# A two-helix minibinder against a Bacteroidales transcriptional repressor

The surface covered by the binder on this Bacteroidales transcriptional repressor runs from an arginine-bearing loop across a partly hydrophobic helical face, edged with glutamates, to a second loop. The binder laid its first helix along it, with support from its second.

Target sequence: MESSEKFLRESGIRPTSTRVLIWEKINEVPFAFSLTDIENLIPDIDRSTIFRTLVVFEEHHLLHSIADGSGALKYCVAKSEEEQHVHITCNICHHTYCCKSLLVPKVEVPEGFQVIETSYVIKGICGECSKKISKYGYDGRQ

Starting binder, 66 residues: SEAEIDEEFRQDATALIAKYGRRMEKAALLGKSRGEIMAIYDEGMGYMMAAMADRPRMLAEYRASQ

Here is the predicted structure of the unmutated complex.
């Protein structure tokens, strides 16, 4: 709590008790999360307040939003002001992870092309799910 | 304090304006209809109104505690 309060203040965010609580809960989630995920973690705080807090965090570069193909807007904790990095989605558990150590490749676009957005998403099977598949095979109940 | 409550609101408002401004600009660049762009604006205004509604409650509670 004290370190979270200091961290938010140093990030330019007034560290209200609500903002500190939300920040601490977000950091307990090991993968990308939706507004509904946080709403379920903190049922005492209304959806609008949670959303406005996430927007403040995003605008101060503590979070970035991603589209992982699930149809819901999701967020990841950002470690830097870098806005683009690789996201990895598991096709089994449907969790999306932010791979901050992997940078999105820079590519040249044709002359006159206006880039609005770049998204780099790798889809596969996470280590946890891979262990379950390897242990039981394709149909481990057989 | 009242100044801290105003600063909290100001942070909320500034962040909402920036986010929804970017969303509307992107929608316009992608050729979205006027109705679709207005839906984005209306969503942002809803959150702005919620932030504004919280301010009188926080001020009343602060003043009652003085």
């Amino acid at each position: 709590m004290e370190s979270s309060e200091k961290f938010l203040r140093e990030s330019g965010i007034r560290p209200t008790s609500t903002r500190v609580l939300i920040w601490e809960k977000i950091n307990e989630v090991p993968f990308a999360f939706s507004l509904t995920d946080i709403e379920n973690l903190i049922p005492d705080i209304d959806r609008s307040t949670i959303f406005r807090t996430l927007v403040v965090f995003e605008e101060h570069h503590l979070l970035h939003s991603i589209a992982d193909g699930s149809g819901a807007l999701k967020y990841c904790v950002a470690k830097s002001e870098e806005e683009q990095h690789v996201h990895i989605t598991c096709n089994i558990c449907h969790h999306t992870y932010c791979c901050k150590s992997l940078l999105v490749p820079k590519v040249e676009v044709p002359e006159g092309f206006q880039v609005i957005e770049t998204s780099y998403v790798i889809k596969g099977i996470c280590g946890e799910c891979s262990k379950k598949i390897s242990k039981y095979g394709y149909d481990g109940r057989q | 304090s009242e100044a801290e409550i105003d600063e909290e609101f100001r942070q909320d408002a500034t962040a909402l304006i920036a986010k929804y401004g970017r969303r509307m600009e992107k929608a316009a660049l992608l050729g979205k209809s006027r109705g679709e762009i207005m839906a984005i604006y209306d969503e942002g205004m809803g959150y702005m109104m919620a932030a504004m509604a919280d301010r009188p409650r926080m001020l009343a509670e602060y003043r009652a505690s003085q």

All structures and outcomes here were computed, with the interface assessed in models and nothing measured.

## Step 1

The first substitutions were p.Glu4Gln, p.Leu16Phe and p.Leu30Trp. On the target, Glu4 had paired with Arg14, Leu16 had touched Arg52 and Val55, and Leu30 had met Ile116. Computed binding fell sharply, and no reliable pose emerged. The larger rings may have crowded the interface, but the effects could not be separated.

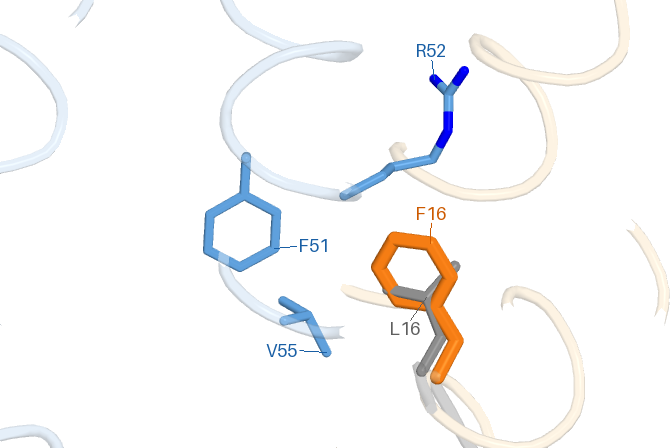
p.Leu16Phe overlaid on the earlier pose near target Phe51, Arg52 and Val55, with the old side chain gray, the new orange and target residues blue. Dashes in these pictures mark polar contacts in a single prediction; the text follows the consensus of the predictions, so the two can differ.

## Step 2

Binder Glu8, replaced in p.Glu8Pro, had a salt bridge to target Arg14, a contact with Thr16 and a backbone hydrogen bond with Arg19. The variant was predicted to bind far worse and could not be placed with confidence. Proline removes the charge and probably distorted the first helix.

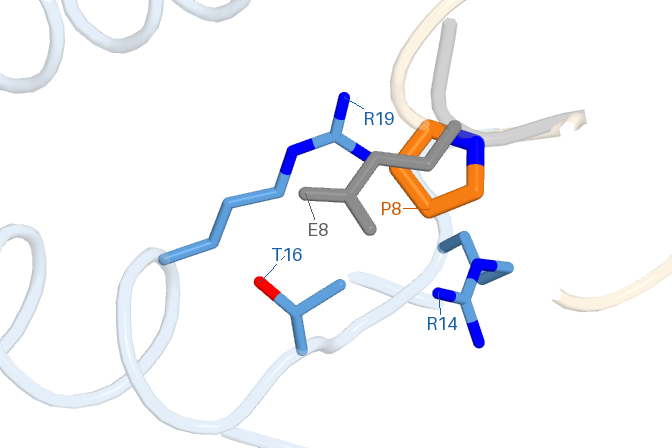
p.Glu8Pro overlaid on the earlier pose near target Arg14, Thr16 and Arg19.

## Step 3

Next came p.Lys19Gln, at a lysine that lay against target Phe51 and Val55 and paired with Glu58. It came out ahead in the prediction and became the best design so far. The glutamine kept the Val55 contact and hydrogen-bonded to both Glu58 and Glu59, while binder Gln11 gained packing against target Arg14. Reaching both carboxylates may have helped in this background.

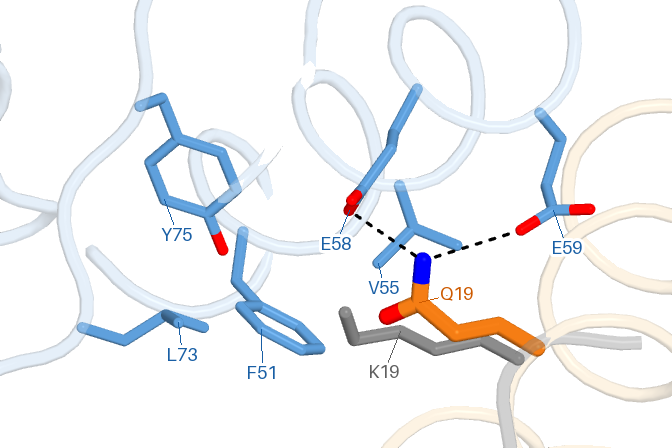
p.Lys19Gln beside target Phe51, Val55, Glu58 and Glu59.

## Step 4

This step combined p.Ala3Glu, p.Asp12Glu and p.Glu25Arg. Only Asp12 had steady contacts, salt bridges to target Arg19 and Arg52. Computed binding went up, and all three were carried forward. Glu12 gave up the Arg19 bridge but kept the other and packed against target Arg52 and Val56. Its extra methylene may have contributed, as may the two new charges outside the interface.

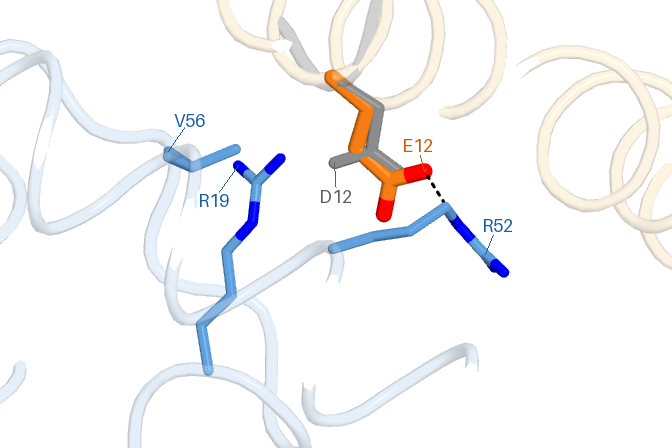
p.Asp12Glu with target Arg19, Arg52 and Val56.

## Step 5

With p.Glu12Ala and p.Lys26Arg, the binder changed its glutamate facing target Arg52 and Val56 and its lysine facing target Ile116 and Glu117. The pair was expected to reduce affinity greatly, and the binding mode became uncertain. Since arginine retains the lysine's charge, the lost carboxylate was the likelier cause.

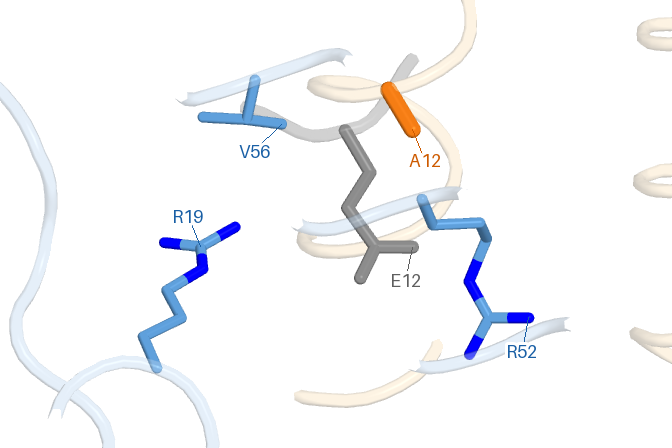
p.Glu12Ala with target Arg19, Arg52 and Val56.

## Step 6

The substitutions p.Glu7Arg, p.Glu12Tyr and p.Tyr47Asn altered, respectively, the contacts with target Arg14, with Arg52 and Val56, and with Ser48, Phe51 and Arg52. This design fell far behind in the prediction, without a dependable pose. Losing two acids and adding a positive charge probably suited the target's arginines poorly, and asparagine offers little of tyrosine's packing surface.

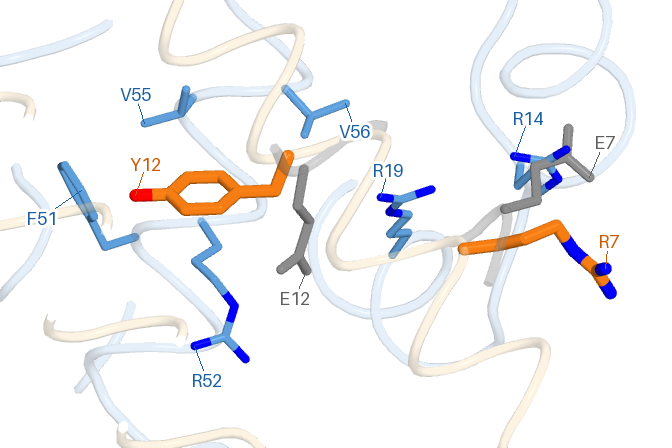
p.Glu12Tyr and p.Glu7Arg near target Arg14, Arg19, Arg52 and Val56.

## Step 7

In p.Leu16Ala and p.Tyr20Met, the outgoing leucine had rested on target Val55 and the tyrosine had grazed Phe51. Predicted binding was much worse. Ala16 now touched Phe51, and Met20 had no lasting partner. New contacts appeared with target Arg19, Leu73 and Tyr75, but binder Glu4 and Glu8 lost contacts with target Arg14 and Thr16. The smaller side chains may have let the helix shift.

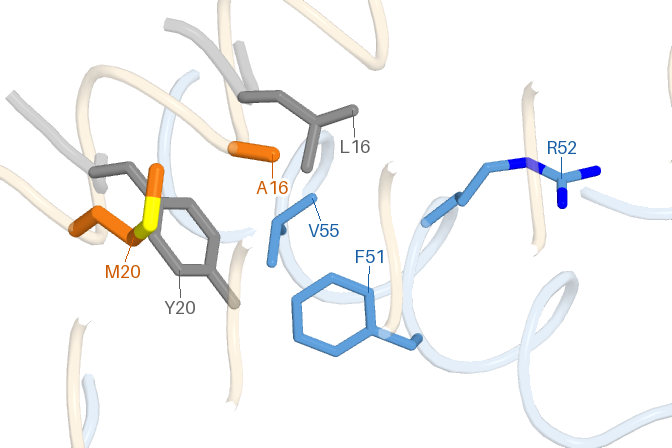
p.Leu16Ala and p.Tyr20Met opposite target Phe51, Arg52 and Val55.

## Step 8

Here p.Ala18Asn replaced an alanine that only brushed target Glu59, and p.Gln19Val replaced the glutamine bonded to target Glu58 and Glu59. Computed binding dropped steeply. Asn18 hydrogen-bonded to Glu59 and Val19 still met target Val55, but contacts with both target loops were lost. Asparagine and valine are poor helix formers, which may explain such distant effects.

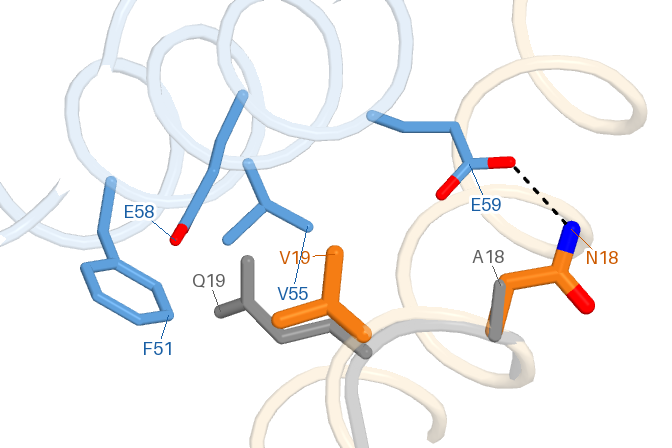
p.Gln19Val and p.Ala18Asn near target Val55, Glu58 and Glu59.

## Step 9

The same glutamine changed in p.Gln19Tyr, together with p.Arg55Gln at a second-helix position with no steady contact. Predicted binding was about the same, and neither was kept. Tyr19 lay against target Phe51 and Val55, while binder Leu29 left target Ile116. Aromatic packing apparently compensated for the missing hydrogen bonds.

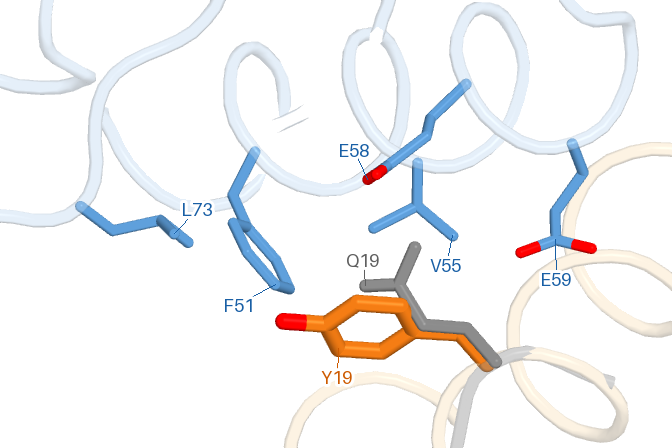
p.Gln19Tyr with target Phe51, Val55, Glu58 and Glu59.

## Step 10

Before p.Lys26Gly and p.Asp54Gly, the lysine had met target Ile116 and paired with Glu117, and the aspartate had paired with target Arg52. The variant was predicted to bind far worse, with no trustworthy placement. Removing two salt bridges while putting a flexible glycine in each helix plausibly cost both attraction and stability.

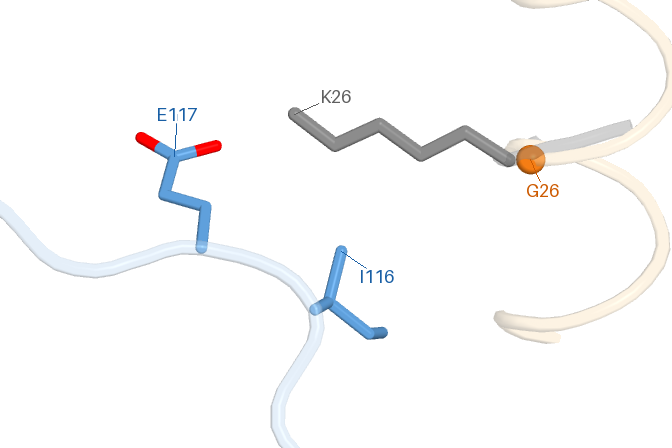
p.Lys26Gly overlaid on the earlier pose near target Ile116 and Glu117.

## Step 11

This step brought p.Gln11Lys, p.Gln19Met and p.Ala50Val. Gln11 had hydrogen-bonded to the backbone of target Gly12 and Arg14 and to Arg19; Gln19 had bonded to the target's two glutamates; Ala50 had skimmed target Ser48 and Arg52. A large loss of affinity was predicted, and the pose was unresolved. Lysine cannot accept hydrogen bonds as an amide does and would face two arginines, making position 11 a reasonable suspect.

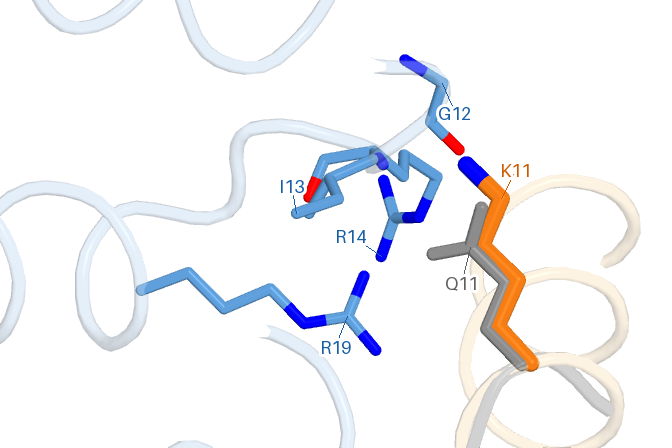
p.Gln11Lys overlaid on the earlier pose near target Gly12, Ile13, Arg14 and Arg19.

## Step 12

Binder Glu8, which contacted target Arg14, Thr16 and Arg19, changed in p.Glu8Gly, alongside p.Leu29Phe at a leucine touching target Ile116. The design came out far behind in the prediction and found no convincing pose. As with proline, position 8 had lost both its acid and its helical preference, though the phenylalanine may have shared the blame.

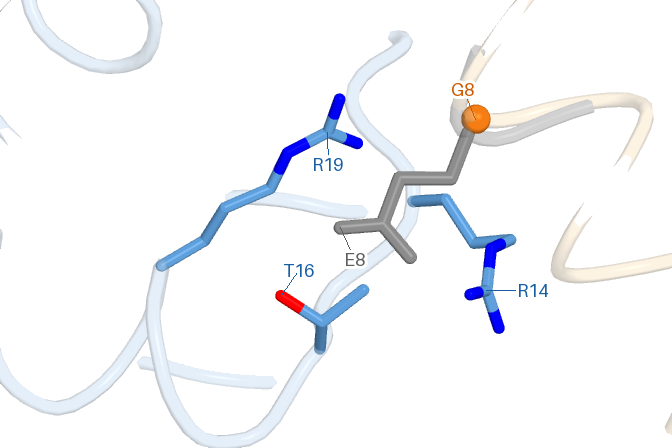
p.Glu8Gly overlaid on the earlier pose near target Arg14, Thr16 and Arg19.

## Step 13

The pair p.Ala15Leu and p.Gln19Met changed an alanine nestled against target Val55, Val56 and Glu59, and the glutamine one turn along, bonded to target Glu58 and Glu59. Computed binding went down heavily, leaving the placement in doubt. Leucine may have been too large for that space, although methionine was never tested alone.

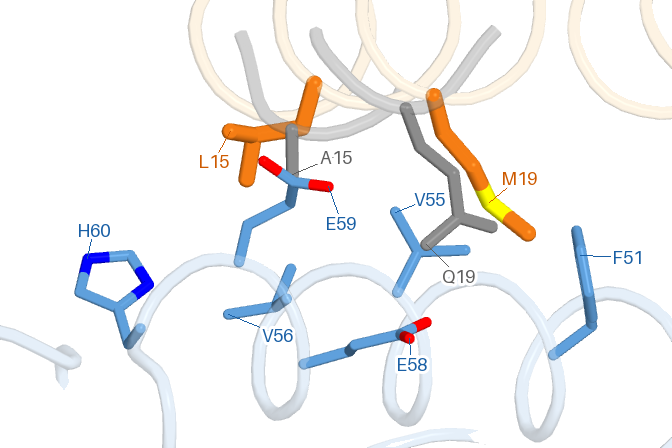
p.Gln19Met and p.Ala15Leu near target Val55, Val56, Glu58 and Glu59.

## Step 14

A single substitution, p.Met38Arg, changed a second-helix residue with no steady target partner. Predicted binding scarcely moved, and it was not kept. The arginine also made no contact, presumably lying too far away to matter.

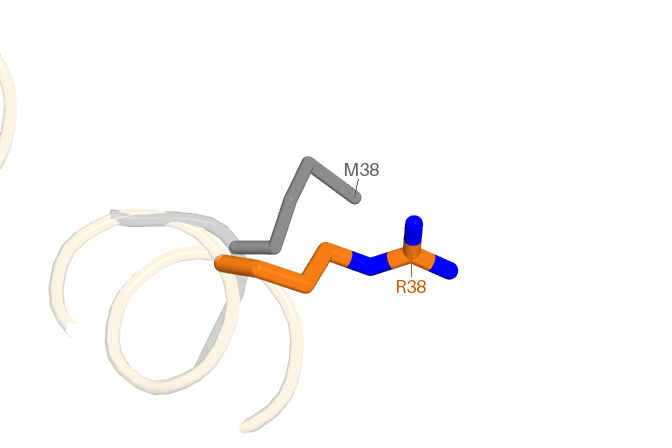
p.Met38Arg, with no target residue close enough to be drawn.

## Step 15

With p.Gln19Lys, the glutamine contacting target Val55, Glu58 and Glu59 reverted to lysine, accompanied by p.Pro56Glu outside the interface. The pair was expected to enhance affinity and became the best design so far. Lys19 met Val55 and restored the Glu58 salt bridge, while binder Leu29 lost target Ile116. Given the opposite preference in step 3, the contacts did not explain the gain; replacing proline may have steadied the second helix.

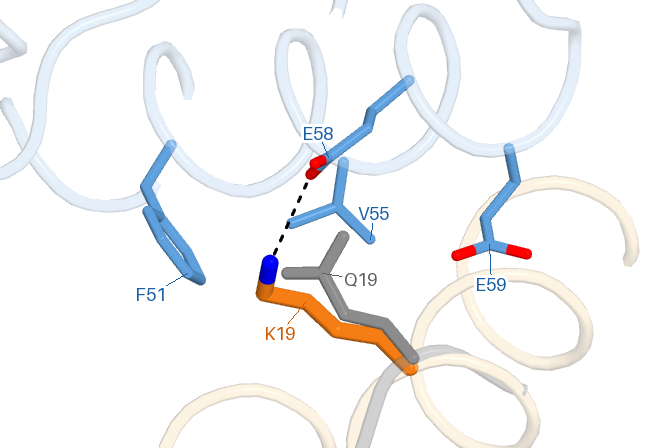
p.Gln19Lys with target Phe51, Val55, Glu58 and Glu59.

## Step 16

Binder Glu4, changed in p.Glu4Ala, had engaged target Arg14 through packing, a salt bridge and a backbone hydrogen bond. Computed binding held roughly level, and the glutamate stayed. Alanine retained only the packing, suggesting that the polar contacts near this helix end added little.

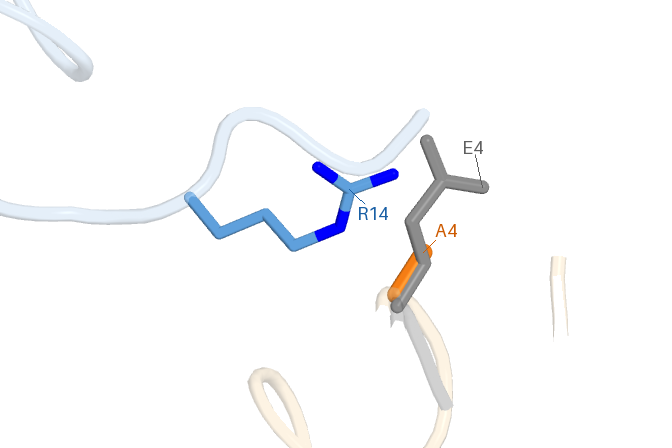
p.Glu4Ala beside target Arg14.

## Step 17

Next, p.Glu4Tyr changed that same partner of target Arg14, and p.Gln11Trp replaced the amide bonded to target Gly12, Arg14 and Arg19. The result was predicted to bind much worse. Tyr4 still touched Arg14, but Trp11 met target His60 instead of the loop. Binder Glu7 and Glu8 lost contacts, despite a new Glu8 salt bridge to target Arg19 and added packing on Phe51. Since position 4 had tolerated alanine, losing the amide's hydrogen bonds seemed the likelier cause.

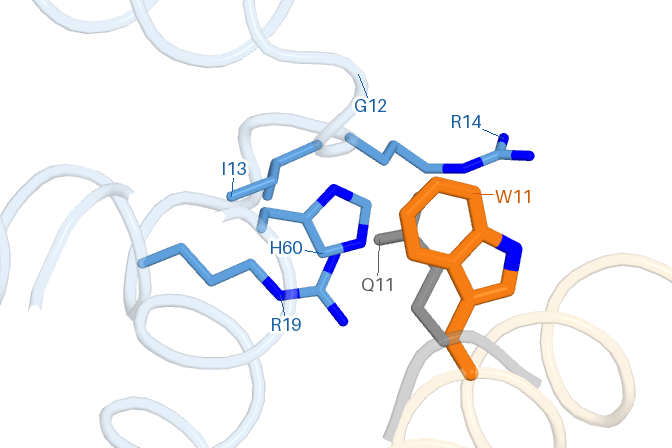
p.Gln11Trp with target Gly12, Arg14, Arg19 and His60.

## Step 18

In p.Leu16Tyr, p.Arg22Lys and p.Tyr47Arg, the leucine had touched target Val55, the arginine had paired with target Glu59, and the tyrosine had covered target Ser48, Phe51 and Arg52. Predicted affinity declined sharply, and no credible pose remained. Crowding at position 16 or repulsion between the new arginine and target Arg52 could have been responsible.

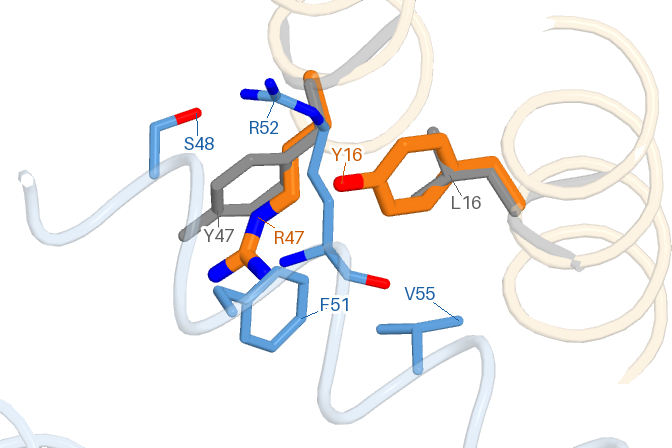
p.Tyr47Arg and p.Leu16Tyr overlaid on the earlier pose near target Ser48, Phe51, Arg52 and Val55.

## Step 19

The substitutions p.Glu12Asp and p.Lys19His changed the binder's contacts with target Arg52 and Val56, and with target Val55 and Glu58. The prediction was essentially a tie, so neither was adopted. Asp12 bridged target Arg19 and Arg52, and His19 kept only Val55. Binder Leu16 moved from Val55 to Arg52, while binder Tyr20 and Leu29 regained target Phe51 and Ile116. These gains and losses apparently balanced.

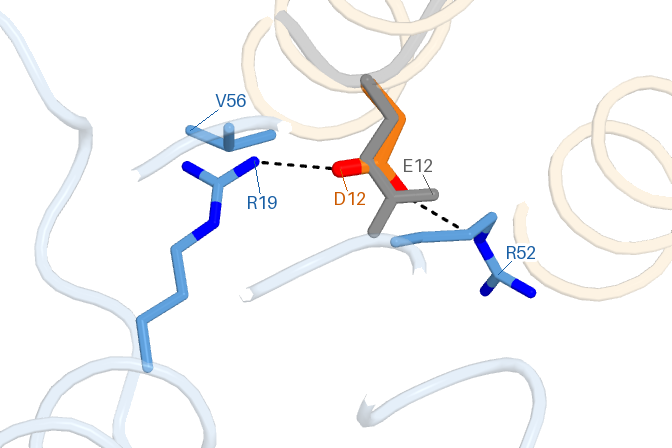
p.Glu12Asp with target Arg19, Arg52 and Val56.

## What this target wants from a binder

The best design overall came from step 15 and carried p.Ala3Glu, p.Asp12Glu, p.Glu25Arg and p.Pro56Glu. It was predicted to bind far better than the start, with a confidently modelled interface. Only one of these substitutions touched the target, so contacts alone may not account for the gain.

Final binder: SEEEIDEEFRQEATALIAKYGRRMRKAALLGKSRGEIMAIYDEGMGYMMAAMADRERMLAEYRASQ

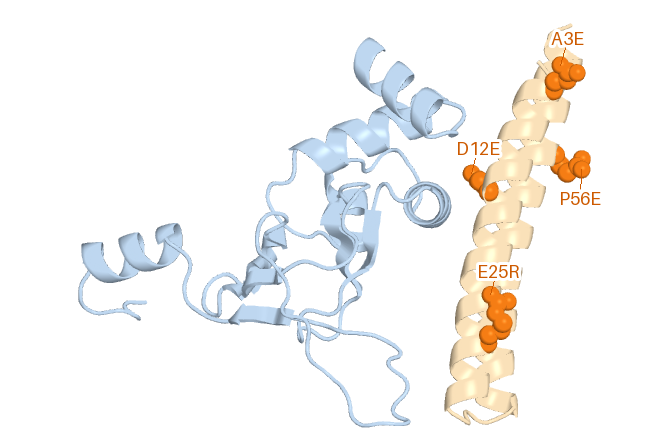
The final complex, with the target pale blue, the binder pale orange and side chains differing from the start as orange spheres.

The predictions favored acids facing the target's arginines: binder Glu8 near Arg14 and Arg19, and Glu12 (or Asp12) and Asp54 at Arg52. Binder Gln11 supplied an amide for the target's loop backbone. On the hydrophobic face, the favored binder kept a small Ala15, an aliphatic Leu16 and an aromatic Tyr47. Its Arg22 and Lys26 answered target Glu59 and Glu117, with Leu30 against target Ile116. Most of these preferences were inferred from combined substitutions.

Binder position 4 tolerated alanine, and position 19 accommodated lysine, glutamine, tyrosine or histidine. The predictions argued against proline or glycine within the contacting helices, added bulk at binder positions 11, 15 and 16, and positive charges facing the target's arginines.